# Substitutions in a nanobody against a small secreted Fusarium protein

The target is a small secreted protein from Fusarium, or possibly one domain of it.

Target sequence: MHFTNSFVLALATSVGLVSAALPKANEYKSNDCSGDLNYGHHAFDLHMVTMDDTTHSVYQAGTSWYLFDGKTGDGGRCEGEFLGQVSGDTSPCLDLDNTVAGKRIRCLCNPLIGANTNGINSCQYV

Starting nanobody, numbered sequentially along the chain: EVQLQASGGGFVQPGGSLRLSCAASGSTSSTNDVGWFRQAPGKEREFVSAIWDFGGGISYYADSVKGRFTISRDNSKNTVYLQMNSLRAEDTATYYCAPAEALFRKNGYDYWGQGTQVTVSS

The two are predicted to dock like this:
Amino acid sequence: MHFTNSFVLALATSVGLVSAALPKANEYKSNDCSGDLNYGHHAFDLHMVTMDDTTHSVYQAGTSWYLFDGKTGDGGRCEGEFLGQVSGDTSPCLDLDNTVAGKRIRCLCNPLIGANTNGINSCQYV
Amino acid sequence: EVQLQASGGGFVQPGGSLRLSCAASGSTSSTNDVGWFRQAPGKEREFVSAIWDFGGGISYYADSVKGRFTISRDNSKNTVYLQMNSLRAEDTATYYCAPAEALFRKNGYDYWGQGTQVTVSS
């Protein structure tokens, strides 16, 4: 009952599948999310995920992710050029090397974390 | 899931122009991001252009179409356009529109709508 009241309006905005999914960004060395997990990230407050050069795909879910070609460092913030945005769905694997202009995705940003309450999300001003 | 429909294809001579339309239905948001893709017979589907609502709007183009094609969005009509100028025989293909995120899917995007045929021939 608690979640149904909390999500009357949120269900229309579709943040989180069925309103219970947690943000996920699991890193793989392959380009197709196959093989062993490289690094796992799955938490309600998952904000920015920086990837080193050993990661070539990410299984993402639970939120929309802004995609960037740069990072301030491992475990840091997204920076550089915006490369696109994806949302979680039934086909969540991202190939980090299959982008426009030959640019590699190096950072994912969850716009729902760190946003100010006036509607300006932290990913729009990277 | 947003349902996208491409239209506006046809026959055109080399050097000519054509404008394709992609209409989204079931969405009330101005933040829908759209990509154009094309597939010629016997070839794999390839990225053509995409537009995202970031920083007031940003567009990307495949190298093969830069300078000749322009993607644009009319939010009042919830429609994305692909203006194709200086058309060449190698632009002949079925053109599809889809959510722009289809660009990033390794296993492919499975919900391609009807395409629109563009044929460039003298």

Every structure and every change in binding described here is computed rather than measured.

## Trial 1: I58Y and E101N

Following I58Y and E101N, predicted binding is reduced. In the starting design, Ile58 in CDR2 rests against target Phe82, while Glu101 in CDR3 touches target Val86 and hydrogen-bonds to the Ser87 backbone. The variant has no reliable pose, and either substitution could be responsible. The starting design remains the current lead.

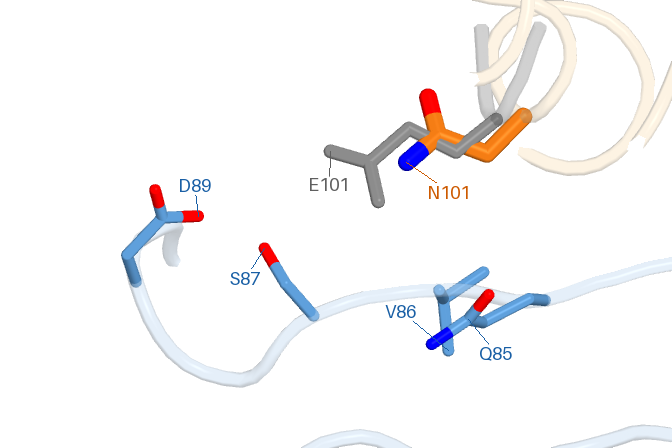
E101N near target Gln85, Val86 and Ser87, with the old side chain gray, the new one orange and target residues blue. Only one of the repeated predictions is pictured each time, with dashes for its possible hydrogen bonds; the discussion ignores those that don't recur across predictions.

## Trial 2: F104L

With F104L, the predicted association seems to deteriorate. Phe104 in CDR3 lies against a largely hydrophobic patch formed by target Leu67, Gly84, Val86, Thr99 and Ile105. Leucine is also hydrophobic, but probably covers less of this surface than a flat ring. The variant cannot be placed with confidence, and Phe104 stays.

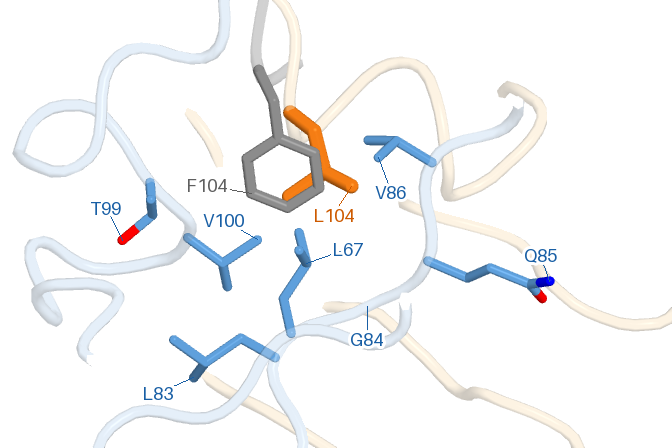
F104L beside target Leu67, Val86 and Thr99.

## Trial 3: F104I

Taken on its own, F104I appears to disfavor predicted binding. Again no dependable pose emerges, and the substitution is dropped. With both aliphatic replacements falling short, the patch around target Leu67 and Val86 seems to need the size or shape of an aromatic ring.

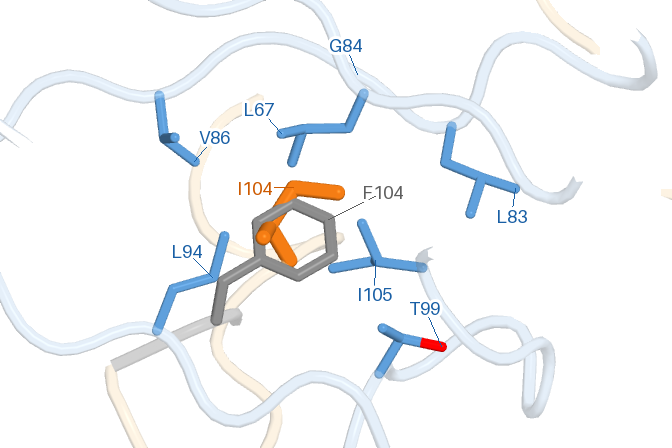
F104I beside target Leu67, Val86 and Ile105.

## Trial 4: I58L

Computed binding after I58L is worse than that of the current lead. Leucine matches isoleucine in size but branches farther from the backbone, which may alter the fit against target Phe82 or the shape of CDR2. The pose is too uncertain to tell. Ile58 is retained.

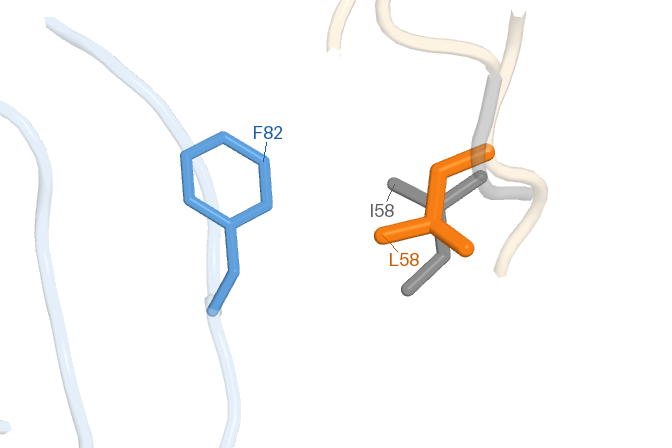
I58L next to target Phe82.

## Trial 5: L103F and F104G

Upon L103F and F104G, the modelled complex forms far less readily. In the lead, Leu103 in CDR3 touches target Val100 and hydrogen-bonds through its backbone to Asn98. Glycine removes the neighboring ring at 104 and loosens the loop, a plausible cause, although the two effects cannot be separated. The variant lacks a convincing pose and is discarded.

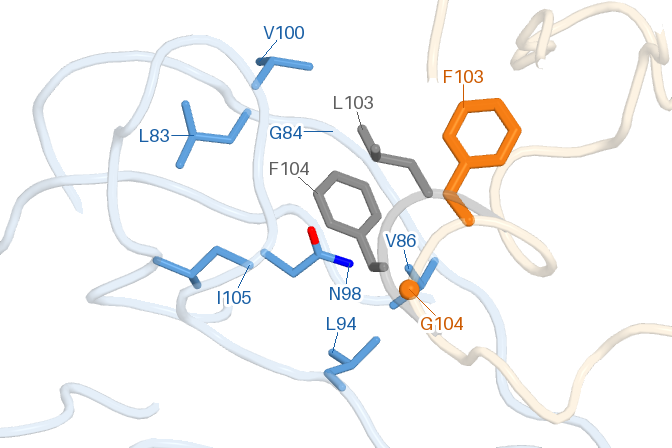
F104G and L103F, laid onto the earlier design's pose, near target Val86, Asn98 and Val100.

## Trial 6: F54L and R105E

Following F54L and R105E, predicted binding is greatly reduced, with no trustworthy pose. Phe54 in CDR2 ordinarily meets an aromatic cluster of target Tyr66, Phe68 and Phe82, and Arg105 in CDR3 leans on target Ser91. Losing the ring, reversing the charge, or both could account for the decline. Neither substitution is kept.

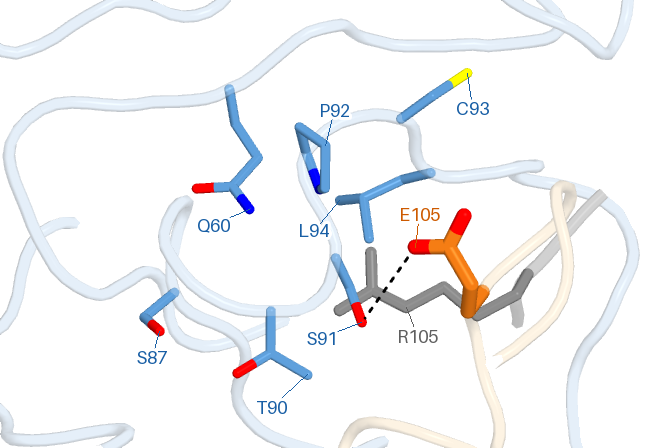
R105E near target Thr90, Ser91 and Leu94.

## Trial 7: G108N

With G108N, the predicted association seems to hold. Neither glycine nor asparagine at this CDR3 position makes a lasting contact with the target, so the added amide has no evident partner. The current lead keeps Gly108.

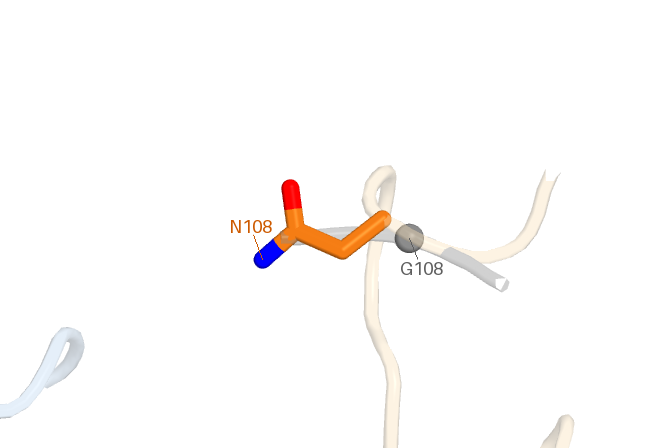
G108N, with no target residue close enough to be drawn.

## Trial 8: R105F

Taken on its own, R105F appears to favor predicted binding strongly. Where arginine touches only target Ser91, phenylalanine lies against Val86, Thr90, Ser91, Cys93 and Leu94. A rigid, uncharged ring probably buries this partly hydrophobic surface better than a flexible, charged chain.

Elsewhere, the backbone of binder Gly55 gains a hydrogen bond to target Gln124, binder Glu101 reaches target Thr90, and binder Lys106 stops packing against target Asp95. This variant becomes the current lead.

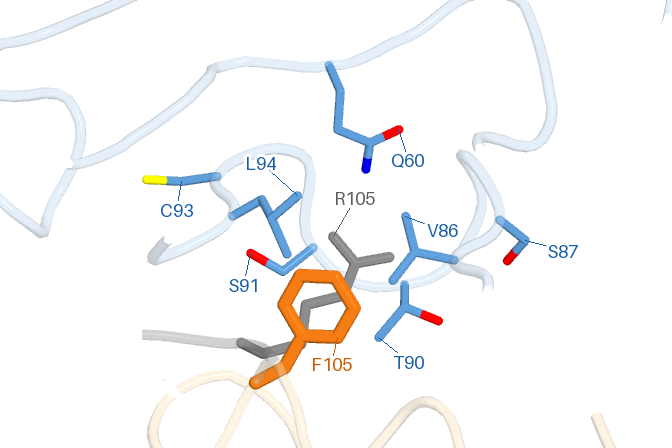
R105F among target Val86, Thr90, Ser91, Cys93 and Leu94.

## Trial 9: E101Y

Computed binding after E101Y is far worse than that of the current lead. Glu101 touches target Val86 and Thr90, and hydrogen-bonds to Thr90 and to both the backbone and side chain of Ser87. Tyrosine keeps only the packing against Thr90, and the bond from binder Gly55 to target Gln124 also disappears. A carboxylate, able to accept several hydrogen bonds, seems better suited to this polar loop. Glu101 stays.

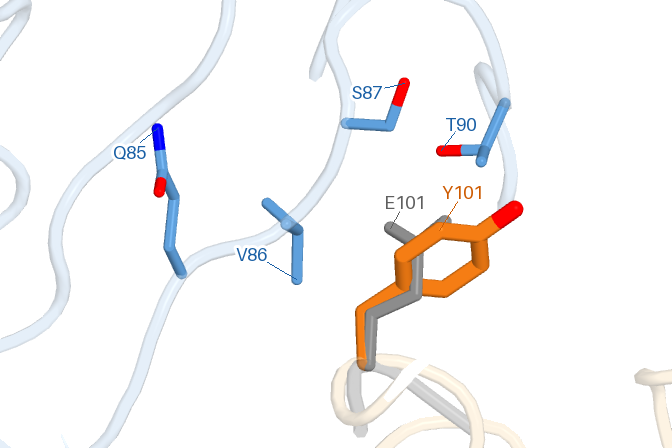
E101Y beside target Val86, Ser87 and Thr90.

## Trial 10: L103F and F105P

Upon L103F and F105P, the modelled complex forms much less readily and has no well-defined pose. Proline removes the ring that covers target Val86 and Leu94, and it constrains the CDR3 backbone. That may explain the loss, but L103F could also contribute. The lead is unchanged.

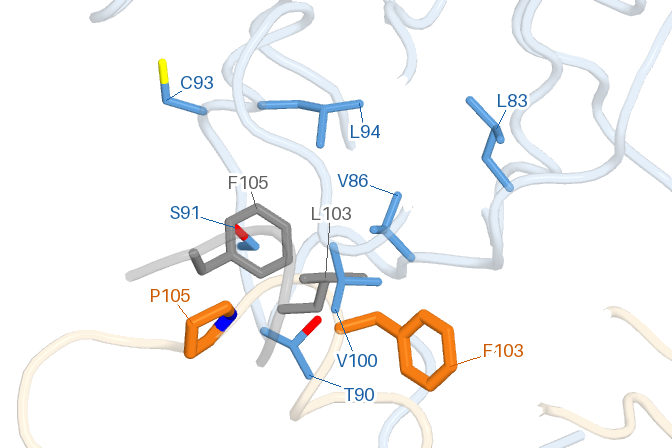
F105P and L103F near target Val86, Leu94 and Val100.

## Trial 11: L103Y

Following L103Y, predicted binding is enhanced. Tyrosine preserves the contact with target Val100 and hydrogen-bonds to the Thr99 backbone, replacing leucine's backbone bond to Asn98. A ring bearing a hydroxyl may suit a loop that offers both nonpolar surface and exposed backbone.

Binder Phe104 now touches target Val100 and binder Tyr109 touches Thr90, while binder Phe47 and Glu101 lose their packing on those respective residues. L103Y joins R105F in the current lead.

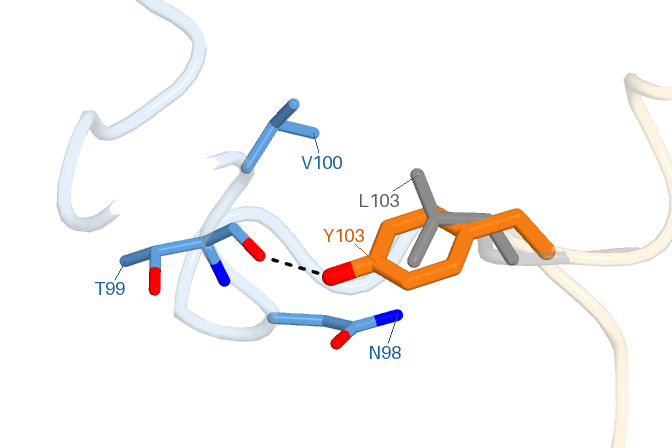
L103Y against target Asn98, Thr99 and Val100.

## Trial 12: Y103Q

With Y103Q, the predicted association seems to deteriorate. Glutamine restores the backbone bond to target Asn98 but gives up both the Thr99 bond and the packing on Val100. Binder Phe104 shifts from target Val100 to Thr99, Phe47 regains Val100, and Phe105 loses Thr90. Polarity alone is apparently insufficient, and Tyr103 stays.

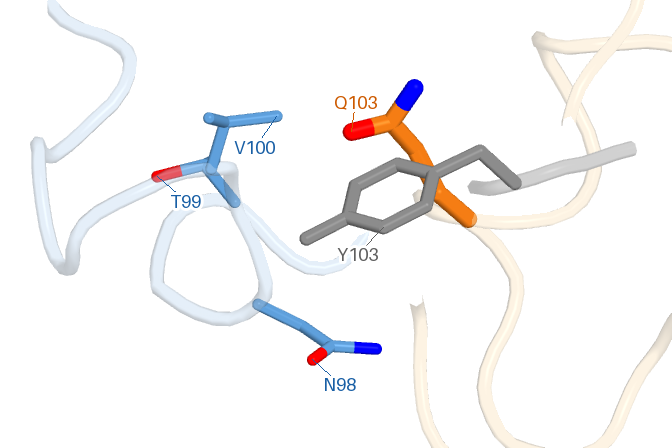
Y103Q against target Asn98, Thr99 and Val100.

## Trial 13: Y103W

Taken on its own, Y103W appears to disfavor predicted binding. Tryptophan spreads across target Asn98, Thr99 and Val100 but lacks the hydrogen bond to the Thr99 backbone. Binder Phe47 again replaces Phe104 against Val100. Together with leucine and glutamine, this suggests that the site rewards packing combined with a well-placed polar group. Tyr103 is retained.

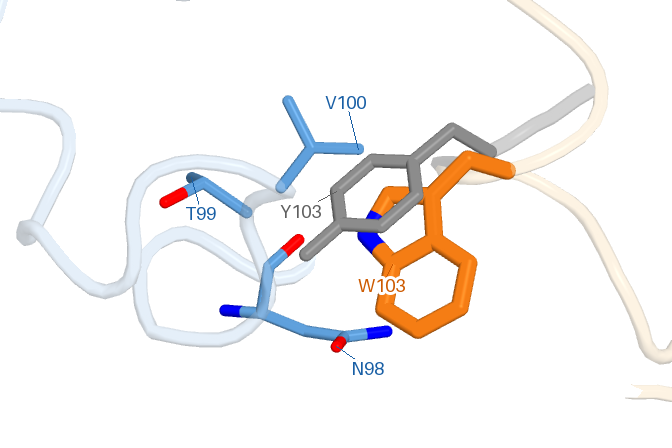
Y103W against target Asn98, Thr99 and Val100.

## Trial 14: G55R and F104Y

Computed binding after G55R and F104Y is better than that of the current lead. Arg55 in CDR2 keeps glycine's backbone bond to target Gln124 and adds bonds to the backbone of Gln124 and the terminal Val126. Tyr104 remains against target Leu67, Val86, Leu94 and Val100, trades Gly84 and Ile105 for Thr99, and hydrogen-bonds to the backbone of Leu83 and Val100.

Binder Trp52 gains a bond to the target's Gln85 backbone and packing on Val100. Binder Tyr60 packs on target Phe82, while Tyr109 leaves Thr90. Both new side chains plausibly satisfy exposed backbone groups, but neither can be credited alone. The pair is carried forward.

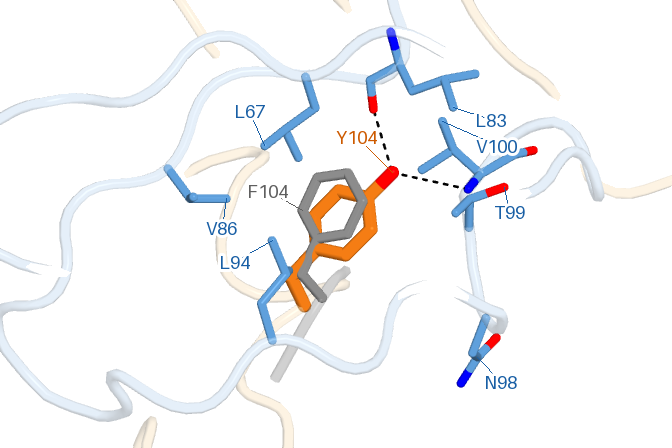
F104Y among target Leu67, Leu83, Val86, Leu94 and Val100.

## Trial 15: R55L and E101I

Upon R55L and E101I, the modelled complex forms far less readily, and no credible pose is found. Aliphatic side chains cannot reproduce the side-chain hydrogen bonds of Arg55 to the target's C-terminus or of Glu101 to target Ser87. The result agrees with E101Y but does not isolate position 55. Both substitutions are dropped.

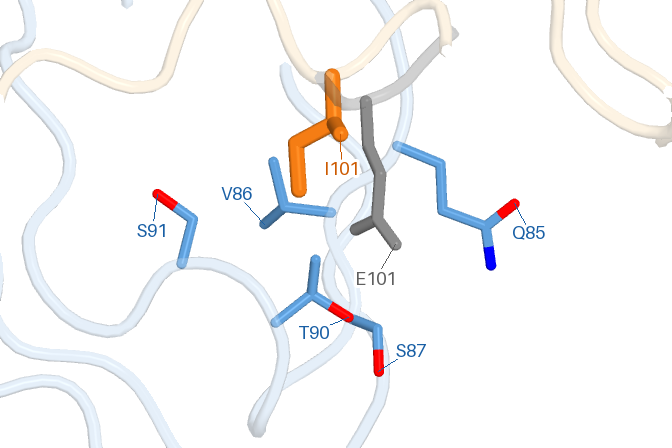
E101I beside target Val86, Ser87 and Thr90.

## The resulting design

The best design overall carries G55R, L103Y, F104Y and R105F. It is predicted to bind far better than the starting nanobody, and its interface is modelled with confidence.

Final sequence: EVQLQASGGGFVQPGGSLRLSCAASGSTSSTNDVGWFRQAPGKEREFVSAIWDFRGGISYYADSVKGRFTISRDNSKNTVYLQMNSLRAEDTATYYCAPAEAYYFKNGYDYWGQGTQVTVSS

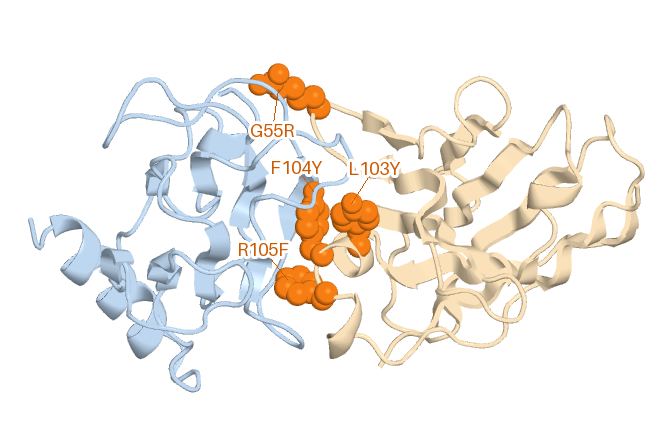
The final complex, with the target pale blue, the binder pale orange and the side chains that differ from the start as orange spheres.

## What this target wants from a binder

The predictions favor a run of aromatic residues in CDR3. Position 103 does best with tyrosine, which packs and hydrogen-bonds along target Asn98 to Val100. Position 104 needs a ring against target Leu67 and Val86, with tyrosine favored in combination with Arg55 at the target's C-terminus. Phenylalanine at 105 gives the largest predicted gain, although it retains only its Val86 and Ser91 contacts in the final model. Glutamate at 101 supplies hydrogen bonds to target Ser87.

Binder Trp52, Phe54, Ile58 and framework Tyr60 surround target Phe82, and framework Phe47 touches Val100. Of these, only Ile58 is tested alone, and it is preferred to leucine.

The predictions argue against aliphatic residues at 104, glutamine or tryptophan at 103, and giving up the carboxylate at 101. Glycine at 104 and proline or glutamate at 105 are also suspect, though each is seen only alongside another substitution.